Side-chain requirements of a nanobody designed against a putative endonuclease

The site on this putative endonuclease from Betaproteobacteria poses a mixed chemical problem. It offers strand backbone that needs hydrogen-bond partners, nonpolar side chains that need covering, and charged groups that are costly to take out of water. The binder is a 119-residue nanobody (VHH), and both chains are numbered sequentially, without an antibody numbering scheme. All structures and binding effects are model predictions, and experiments might show otherwise.

Target sequence: MAHSDDTPWFLYMIECDNGSIYTGIAVDVASRFQAHMSGKGAKYTRAHKPRELLLAVRYPNRSIASKAEYEFKKLPAKQKRMWIAKGIELAEVQHI

Starting binder sequence: QVQLAETGGGLVQPGGARTLSCAASESVSSFLSIGWYRQAPGKPRELVAEIKKGGGIKYGDSLKGRFTISRDNAANTVNLQMNNLAPEDTALYYCNALALVRGIRTLYWGQGTQVTVSS

In silico complex, binder last:
């Protein structure tokens, strides 16, 4: 039905040089990460340089990826890191 | 783009057996890990079994011995043989893969296949 909503979107997590986790969504994570690295990504990653792209998670469409991003951003930093480390094995990351 | 498709779900009697199959769009031996998770209604998703690159296998804590995961390179599938099924095994079963895509660790899920064990 909604042909334009069939495009997969990815939730991605970047470690910044201050130890924080920046999260976003994108269709092309590699391109988006390069934008962050070059200072064209976000205000936060211009102020706190990206160090490493830790993980990407594929979602069926933008709407689902946006919900996942919203829930993930609410997590304390400790839980974000636990989620990333255990993202393959824990069903509870699906509730983010 | 990695795509995963589960088959083999359905209704089964207690004590019965069933094999689930996960077909992948890329070689199943190329993933950092590939395996099965399940989620019963109202419960968190849990690991059932996975095969890591290099061949290491891990099972969920309570499932060892009844379930067997294997790779079929000719069919390019990862299969879950489930024996002695009980009502508590009723769940939506998901294929999951962790891939290295252009240097990025990327997690993929299938849509799931339902297994229902009648009481």
């Amino acid at each position: 039905m909604a042909h334009s909503d069939d495009t997969p979107w990815f939730l991605y997590m970047i470690e910044c040089d201050n130890g924080s986790i920046y999260t976003g969504i994108a269709v092309d994570v590699a391109s988006r990460f390069q934008a962050h690295m070059s200072g064209k990504g976000a205000k936060y990653t211009r102020a706190h340089k990206p160090r490493e792209l830790l993980l990407a998670v594929r979602y069926p469409n933008r709407s689902i990826a946006s919900k996942a991003e919203y829930e993930f951003k609410k997590l304390p930093a400790k839980q974000k890191r636990m989620w990333i480390a255990k993202g393959i094995e824990l069903a509870e990351v699906q509730h983010i | 783009q990695v795509q995963l498709a589960e088959t083999g779900g359905g209704l089964v009697q207690p004590g019965g057996a069933r094999t689930l199959s996960c077909a992948a769009s890329e070689s199943v031996s190329s993933f950092l890990s590939i395996g099965w998770y399940r989620q019963a209604p109202g419960k968190p998703r849990e690991l059932v079994a996975e095969i890591k690159k290099g061949g290491g296998i891990k099972y969920g804590d309570s499932l060892k011995g009844r379930f067997t995961i294997s790779r079929d390179n000719a069919a390019n599938t990862v299969n879950l043989q489930m024996n002695n099924l009980a009502p508590e095994d009723t769940a939506l079963y998901y294929c999951n893969a962790l891939a290295l895509v252009r240097g990025i660790r990327t997690l993929y899920w299938g849509q799931g296949t339902q297994v229902t064990v009648s009481s």

At the start, binder CDR3 runs along a target strand, with Arg105 and Leu107 forming backbone hydrogen bonds to target Ala56 and, for Leu107, also Arg58. Binder Tyr37, Glu50 and Lys58 gather around target Glu89. Each design makes one replacement in the parent sequence, meaning the best sequence so far, and is compared with it.

Design 1. I104A probably leaves the binder holding the target far less tightly, according to the model. In the parent, CDR3 residue Ile104 rests against target Val29, Ala30 and Leu53, where a helix meets a strand. With alanine, no reliable placement of the binder emerges. A lone methyl group presumably covers too little of this nonpolar patch, and Ile104 is retained.

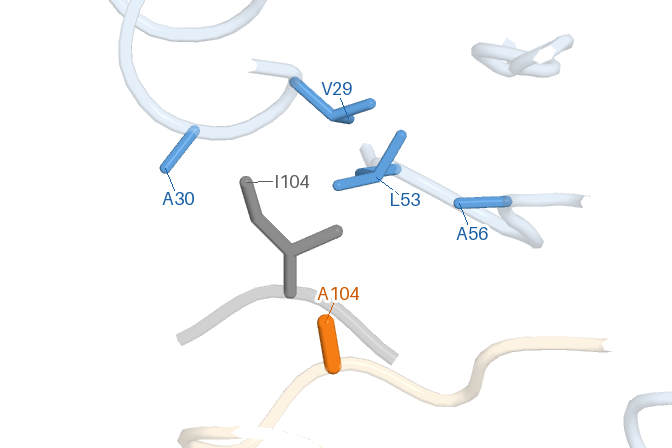
I104A is shown with target Val29, Ala30, Leu53 and Ala56, with the old side chain gray, the new one orange and target residues blue, as in all close-ups. Only one of the repeated predictions is pictured each time, with dashes for its possible hydrogen bonds; the discussion ignores those that don't recur across predictions.

Design 2. T106I yields a binder predicted to grip the target about as firmly as the parent does. Thr106 in CDR3 contacts target Phe10 and Ala56, whereas isoleucine keeps only Phe10 and the binder shifts position. Both side chains branch at the beta carbon, a shape suited to strands, which may explain the tolerance. Thr106 stays.

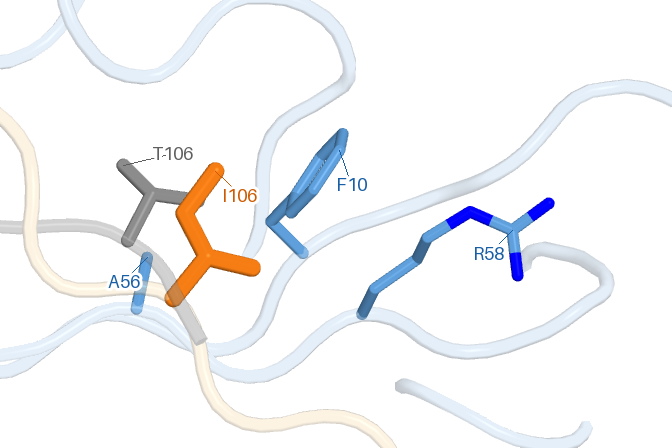
T106I is shown with target Phe10, Ala56 and Arg58.

Design 3. On the computed evidence, Y108I is a gain for binding. Tyrosine and isoleucine at this CDR3 position both lie against target Arg58, but binder framework residue Val2 now also forms a hydrogen bond from its backbone to that arginine. Removing the bulky ring may let the binder's N-terminus approach. Y108I enters the parent sequence.

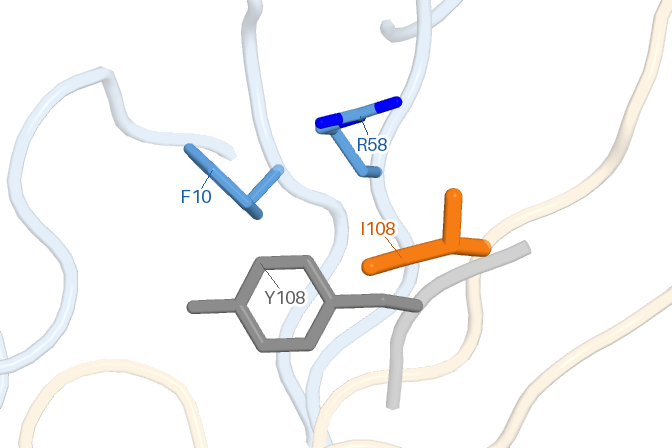
Y108I is shown with target Phe10 and Arg58.

Design 4. Predicted binding strength for the L107K variant is far lower than for the parent. Binder Leu107 sits against target Leu55 and Val57 while its backbone pairs with Ala56 and Arg58. The lysine variant has no dependable binding geometry, plausibly because a charge is hard to accommodate among these nonpolar side chains. Leucine is kept.

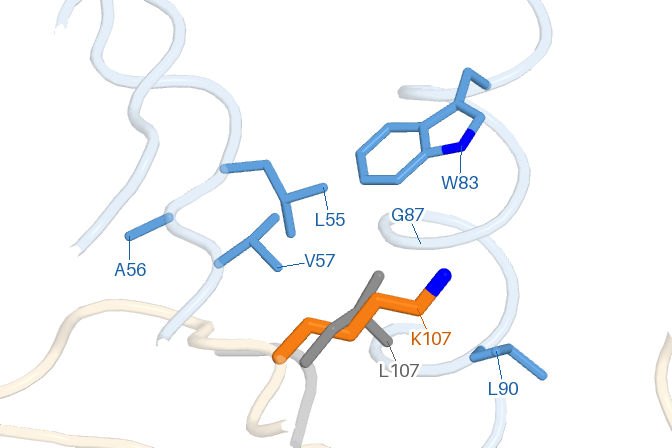
L107K is shown with target Leu55, Ala56, Val57, Trp83, Gly87 and Leu90.

Design 5. Carrying K52M, the binder is expected to bind much like the parent. Neither lysine nor methionine at this CDR2 position makes a persistent contact with the target, so the lysine charge appears to contribute little. The parent is unchanged.

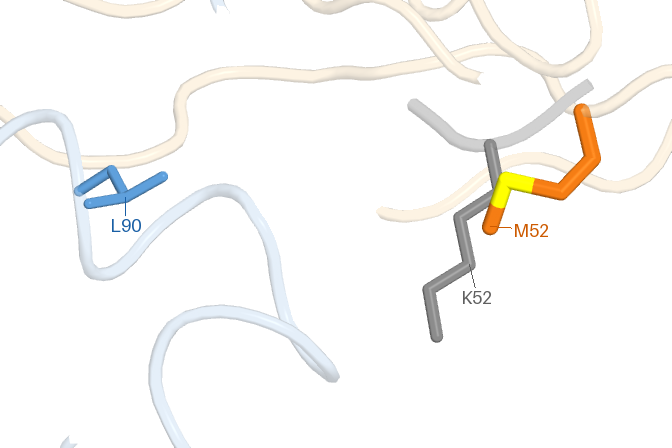
K52M is shown with target Leu90.

Design 6. K52N probably leaves modelled binding about as tight as before. The short, polar asparagine, like the lysine it replaces, finds no lasting partner on the target. Exchanging one unengaged side chain for another seems to matter little, and binder Lys52 remains.

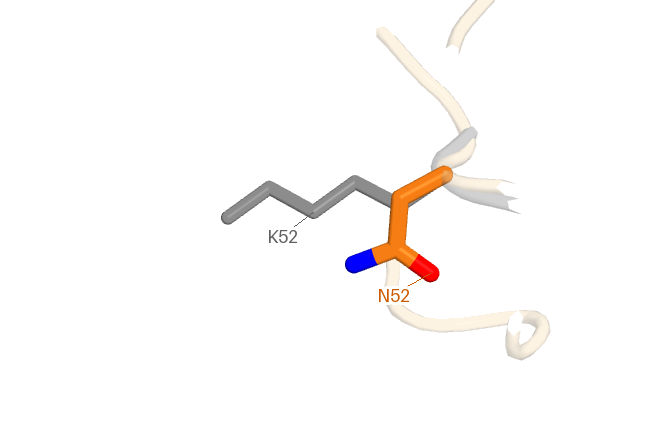
K52N is shown with the old binder laid onto the new pose, and no target residue is close enough to be drawn.

Design 7. S33I gives a binder whose computed grip on the target matches the parent's. Ser33 in CDR1 has no stable contact, while isoleucine reaches target Leu90. The pairing is chemically reasonable, but an added nonpolar contact does not by itself guarantee a benefit. The replacement is not carried forward.

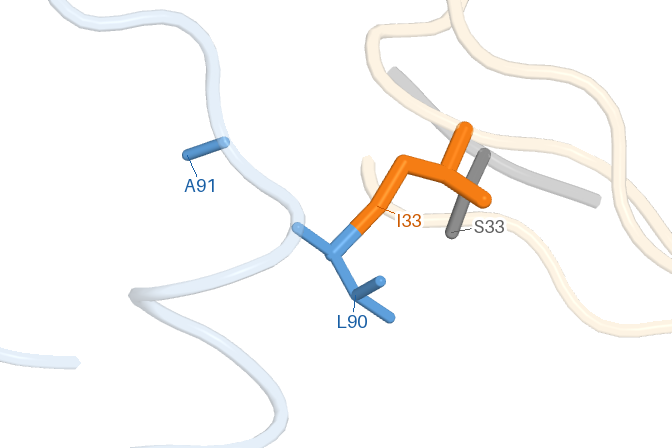
S33I is shown with target Leu90 and Ala91.

Design 8. The predictions mark L98F as a loss for binding. Leu98 in CDR3 only grazes target Leu55 and Gly87, whereas phenylalanine presses against both and extends to Leu90 and Ala91. The wider contact does not explain the result, although the rigid ring may crowd this space. Leu98 is retained.

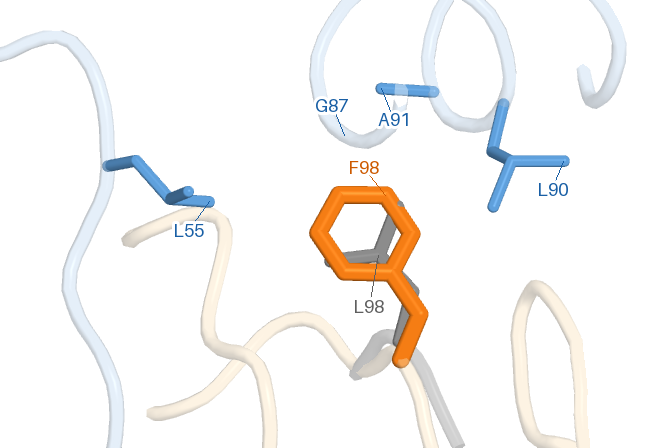
L98F is shown with target Leu55, Gly87, Leu90 and Ala91.

Design 9. Modelled binding strength for the K52R variant is higher than for the parent. Where binder Lys52 has no regular partner, arginine lies against target Leu90. Its long side chain and flat guanidinium group may supply reach and surface that lysine, methionine and asparagine lack. K52R joins Y108I in the parent sequence.

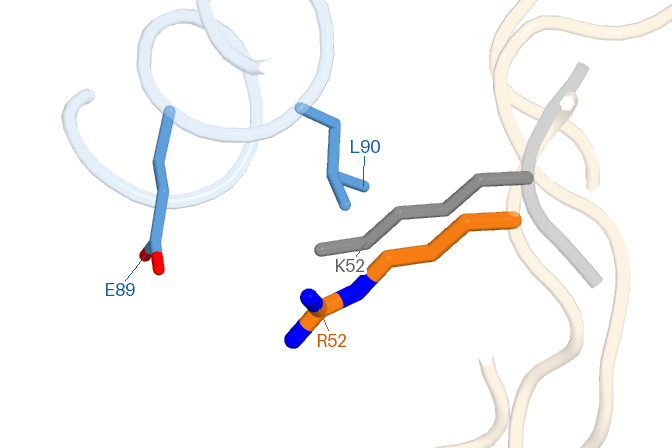
K52R is shown with target Glu89 and Leu90.

Design 10. With R52H, the binder is predicted to bind worse than the parent. The contact of binder Arg52 with target Leu90 disappears, and histidine makes no consistent one in its place. Histidine is flat but shorter and mostly uncharged, which supports the inference that reach matters here. Arginine stays.

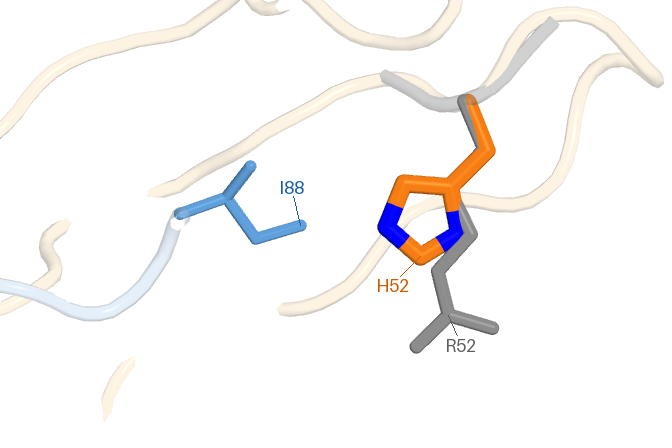
R52H is shown with target Ile88, with the old binder laid onto the new pose.

Design 11. I108V probably loosens binding, as judged by the model. Valine still touches target Arg58, as binder Ile108 does, but the binder settles in a different position. Since both the larger tyrosine and the smaller valine trail isoleucine, the position may favor an intermediate size. Ile108 is kept.

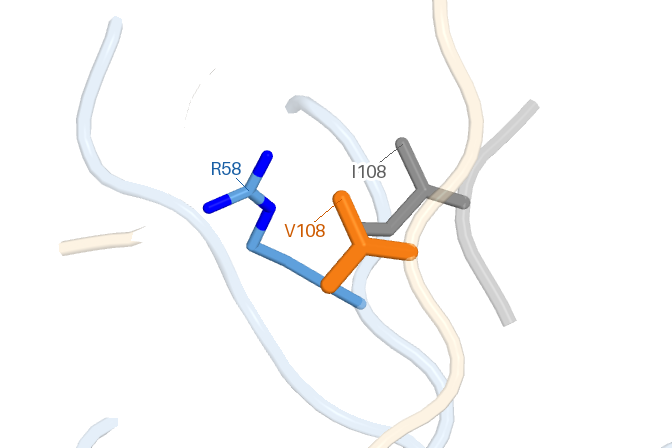
I108V is shown with target Arg58.

Design 12. T106N yields a binder expected to grip the target far less firmly than the parent. Binder Thr106 meets target Phe10 and Ala56, but with asparagine the model cannot place the binder with any certainty. Asparagine lacks the beta branch and methyl group common to threonine and isoleucine, so it may suit neither the strand nor its nonpolar neighbors. Threonine remains.

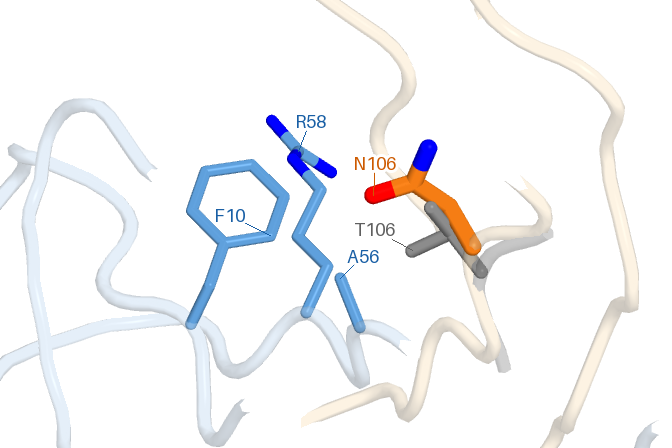
T106N is shown with target Phe10, Ala56 and Arg58.

Design 13. In the modelling, N96R comes out as a gain for binding. Asn96 in CDR3 has no sustained contact, while arginine lightly brushes target Gly87 and Leu90. The binder also moves, so that its Arg52 hydrogen-bonds to the backbone of target Leu90 and its Lys58 leans on the same residue. The benefit may owe more to this repositioning than to the arginine's own contacts. N96R is carried forward.

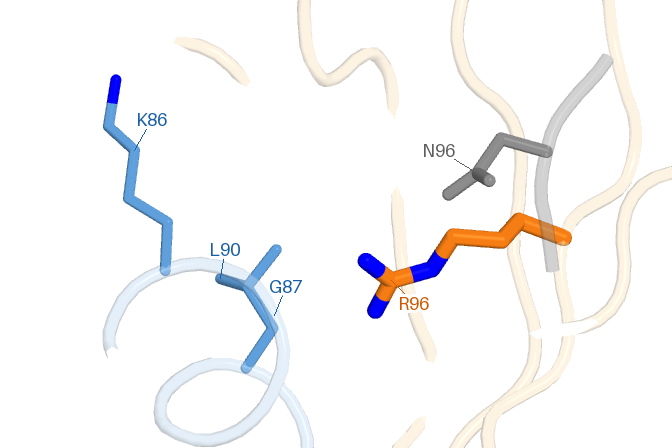
N96R is shown with target Lys86, Gly87 and Leu90.

Design 14. Computed binding strength for the E50M variant is higher than for the parent. Glu50 in CDR2 contacts target Leu90, whereas methionine lies against Glu89, and binder Arg52 gives up its hydrogen bond to the Leu90 backbone. Removing a negative charge near target Glu89 plausibly outweighs that loss, since the two glutamates are already close in the starting complex. E50M enters the parent sequence.

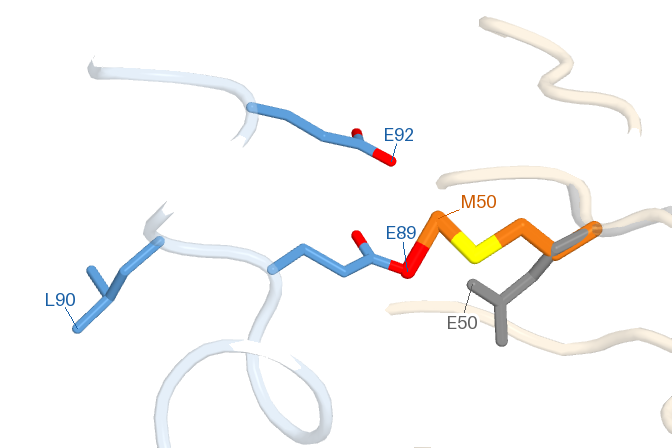
E50M is shown with target Glu89, Leu90 and Glu92.

Design 15. Carrying M50L, the binder is modelled as binding like the parent. Leucine rests against target Glu89 just as binder Met50 does. This suggests that an uncharged, nonpolar side chain matters more here than methionine's particular shape. Met50 stays.

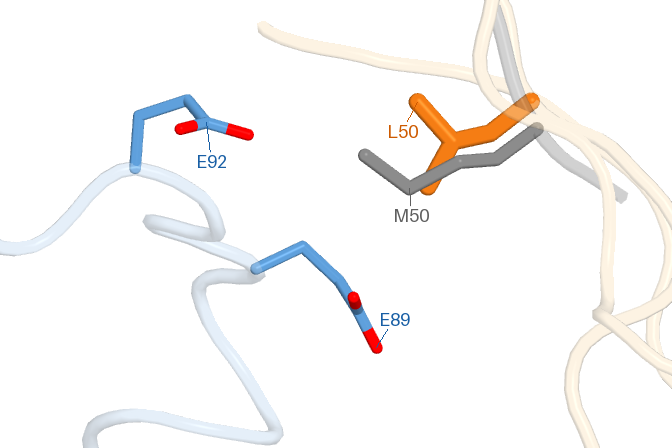
M50L is shown with target Glu89 and Glu92.

Design 16. L107Q probably leaves the binder less tightly attached, on the model's estimate. Glutamine preserves the backbone hydrogen bonds to target Ala56 and Arg58 and the contact with Val57, but loses those that binder Leu107 makes with Leu55 and Gly87. Strand pairing alone therefore seems insufficient, with a neutral polar group costing less than lysine's charge does. Leu107 is retained.

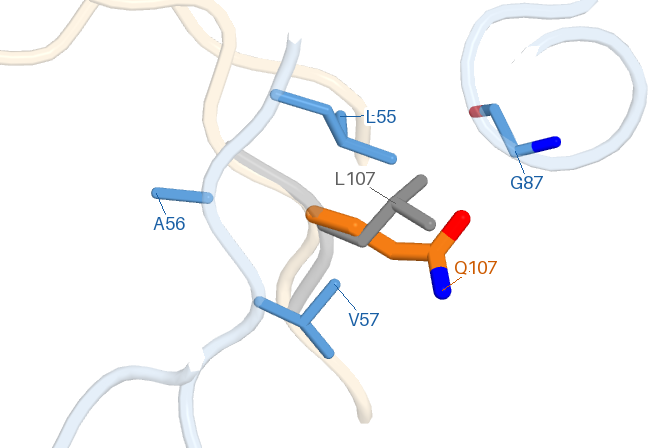
L107Q is shown with target Leu55, Ala56, Val57 and Gly87.

The best sequence overall is design 14, which carries E50M/K52R/N96R/Y108I. It is predicted to bind far better than the starting binder, and its interface is modelled with confidence.

Final binder sequence: QVQLAETGGGLVQPGGARTLSCAASESVSSFLSIGWYRQAPGKPRELVAMIRKGGGIKYGDSLKGRFTISRDNAANTVNLQMNNLAPEDTALYYCRALALVRGIRTLIWGQGTQVTVSS

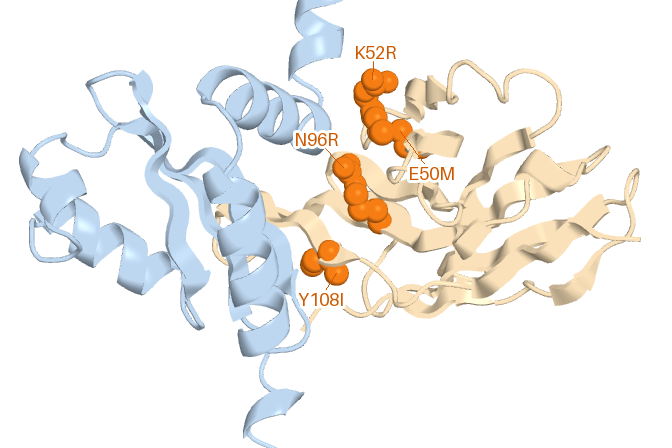
The whole final complex is shown with the target pale blue, the binder pale orange and the side chains that differ from the start as orange spheres.

For this target, the predictions favor a CDR3 that pairs with the backbone at target Ala56 and Arg58 and covers the nonpolar surface alongside. Binder position 104 calls for a sizeable nonpolar side chain such as isoleucine against target Val29, Ala30 and Leu53. Position 106 accepts beta-branched threonine or isoleucine over target Phe10, position 107 prefers leucine against target Leu55 and Val57, and position 108 does best with isoleucine beside target Arg58.

Near the target's acidic residues, the predictions favor long basic side chains and an uncharged methionine or leucine at binder position 50. In the final model, binder Arg52 forms salt bridges with target Glu89 and Glu92, and binder Arg96 hydrogen-bonds to the backbone of target Gly87. Binder Lys58, Arg102 and Arg105 pair with target Glu92, Asp28 and Glu52, respectively, although no replacement tests their contributions.

The predictions argue most strongly against alanine at binder position 104, asparagine at 106 and lysine at 107. They also disfavor glutamine at 107, tyrosine or valine at 108, phenylalanine at 98, glutamate at 50 and giving up the arginine at 52.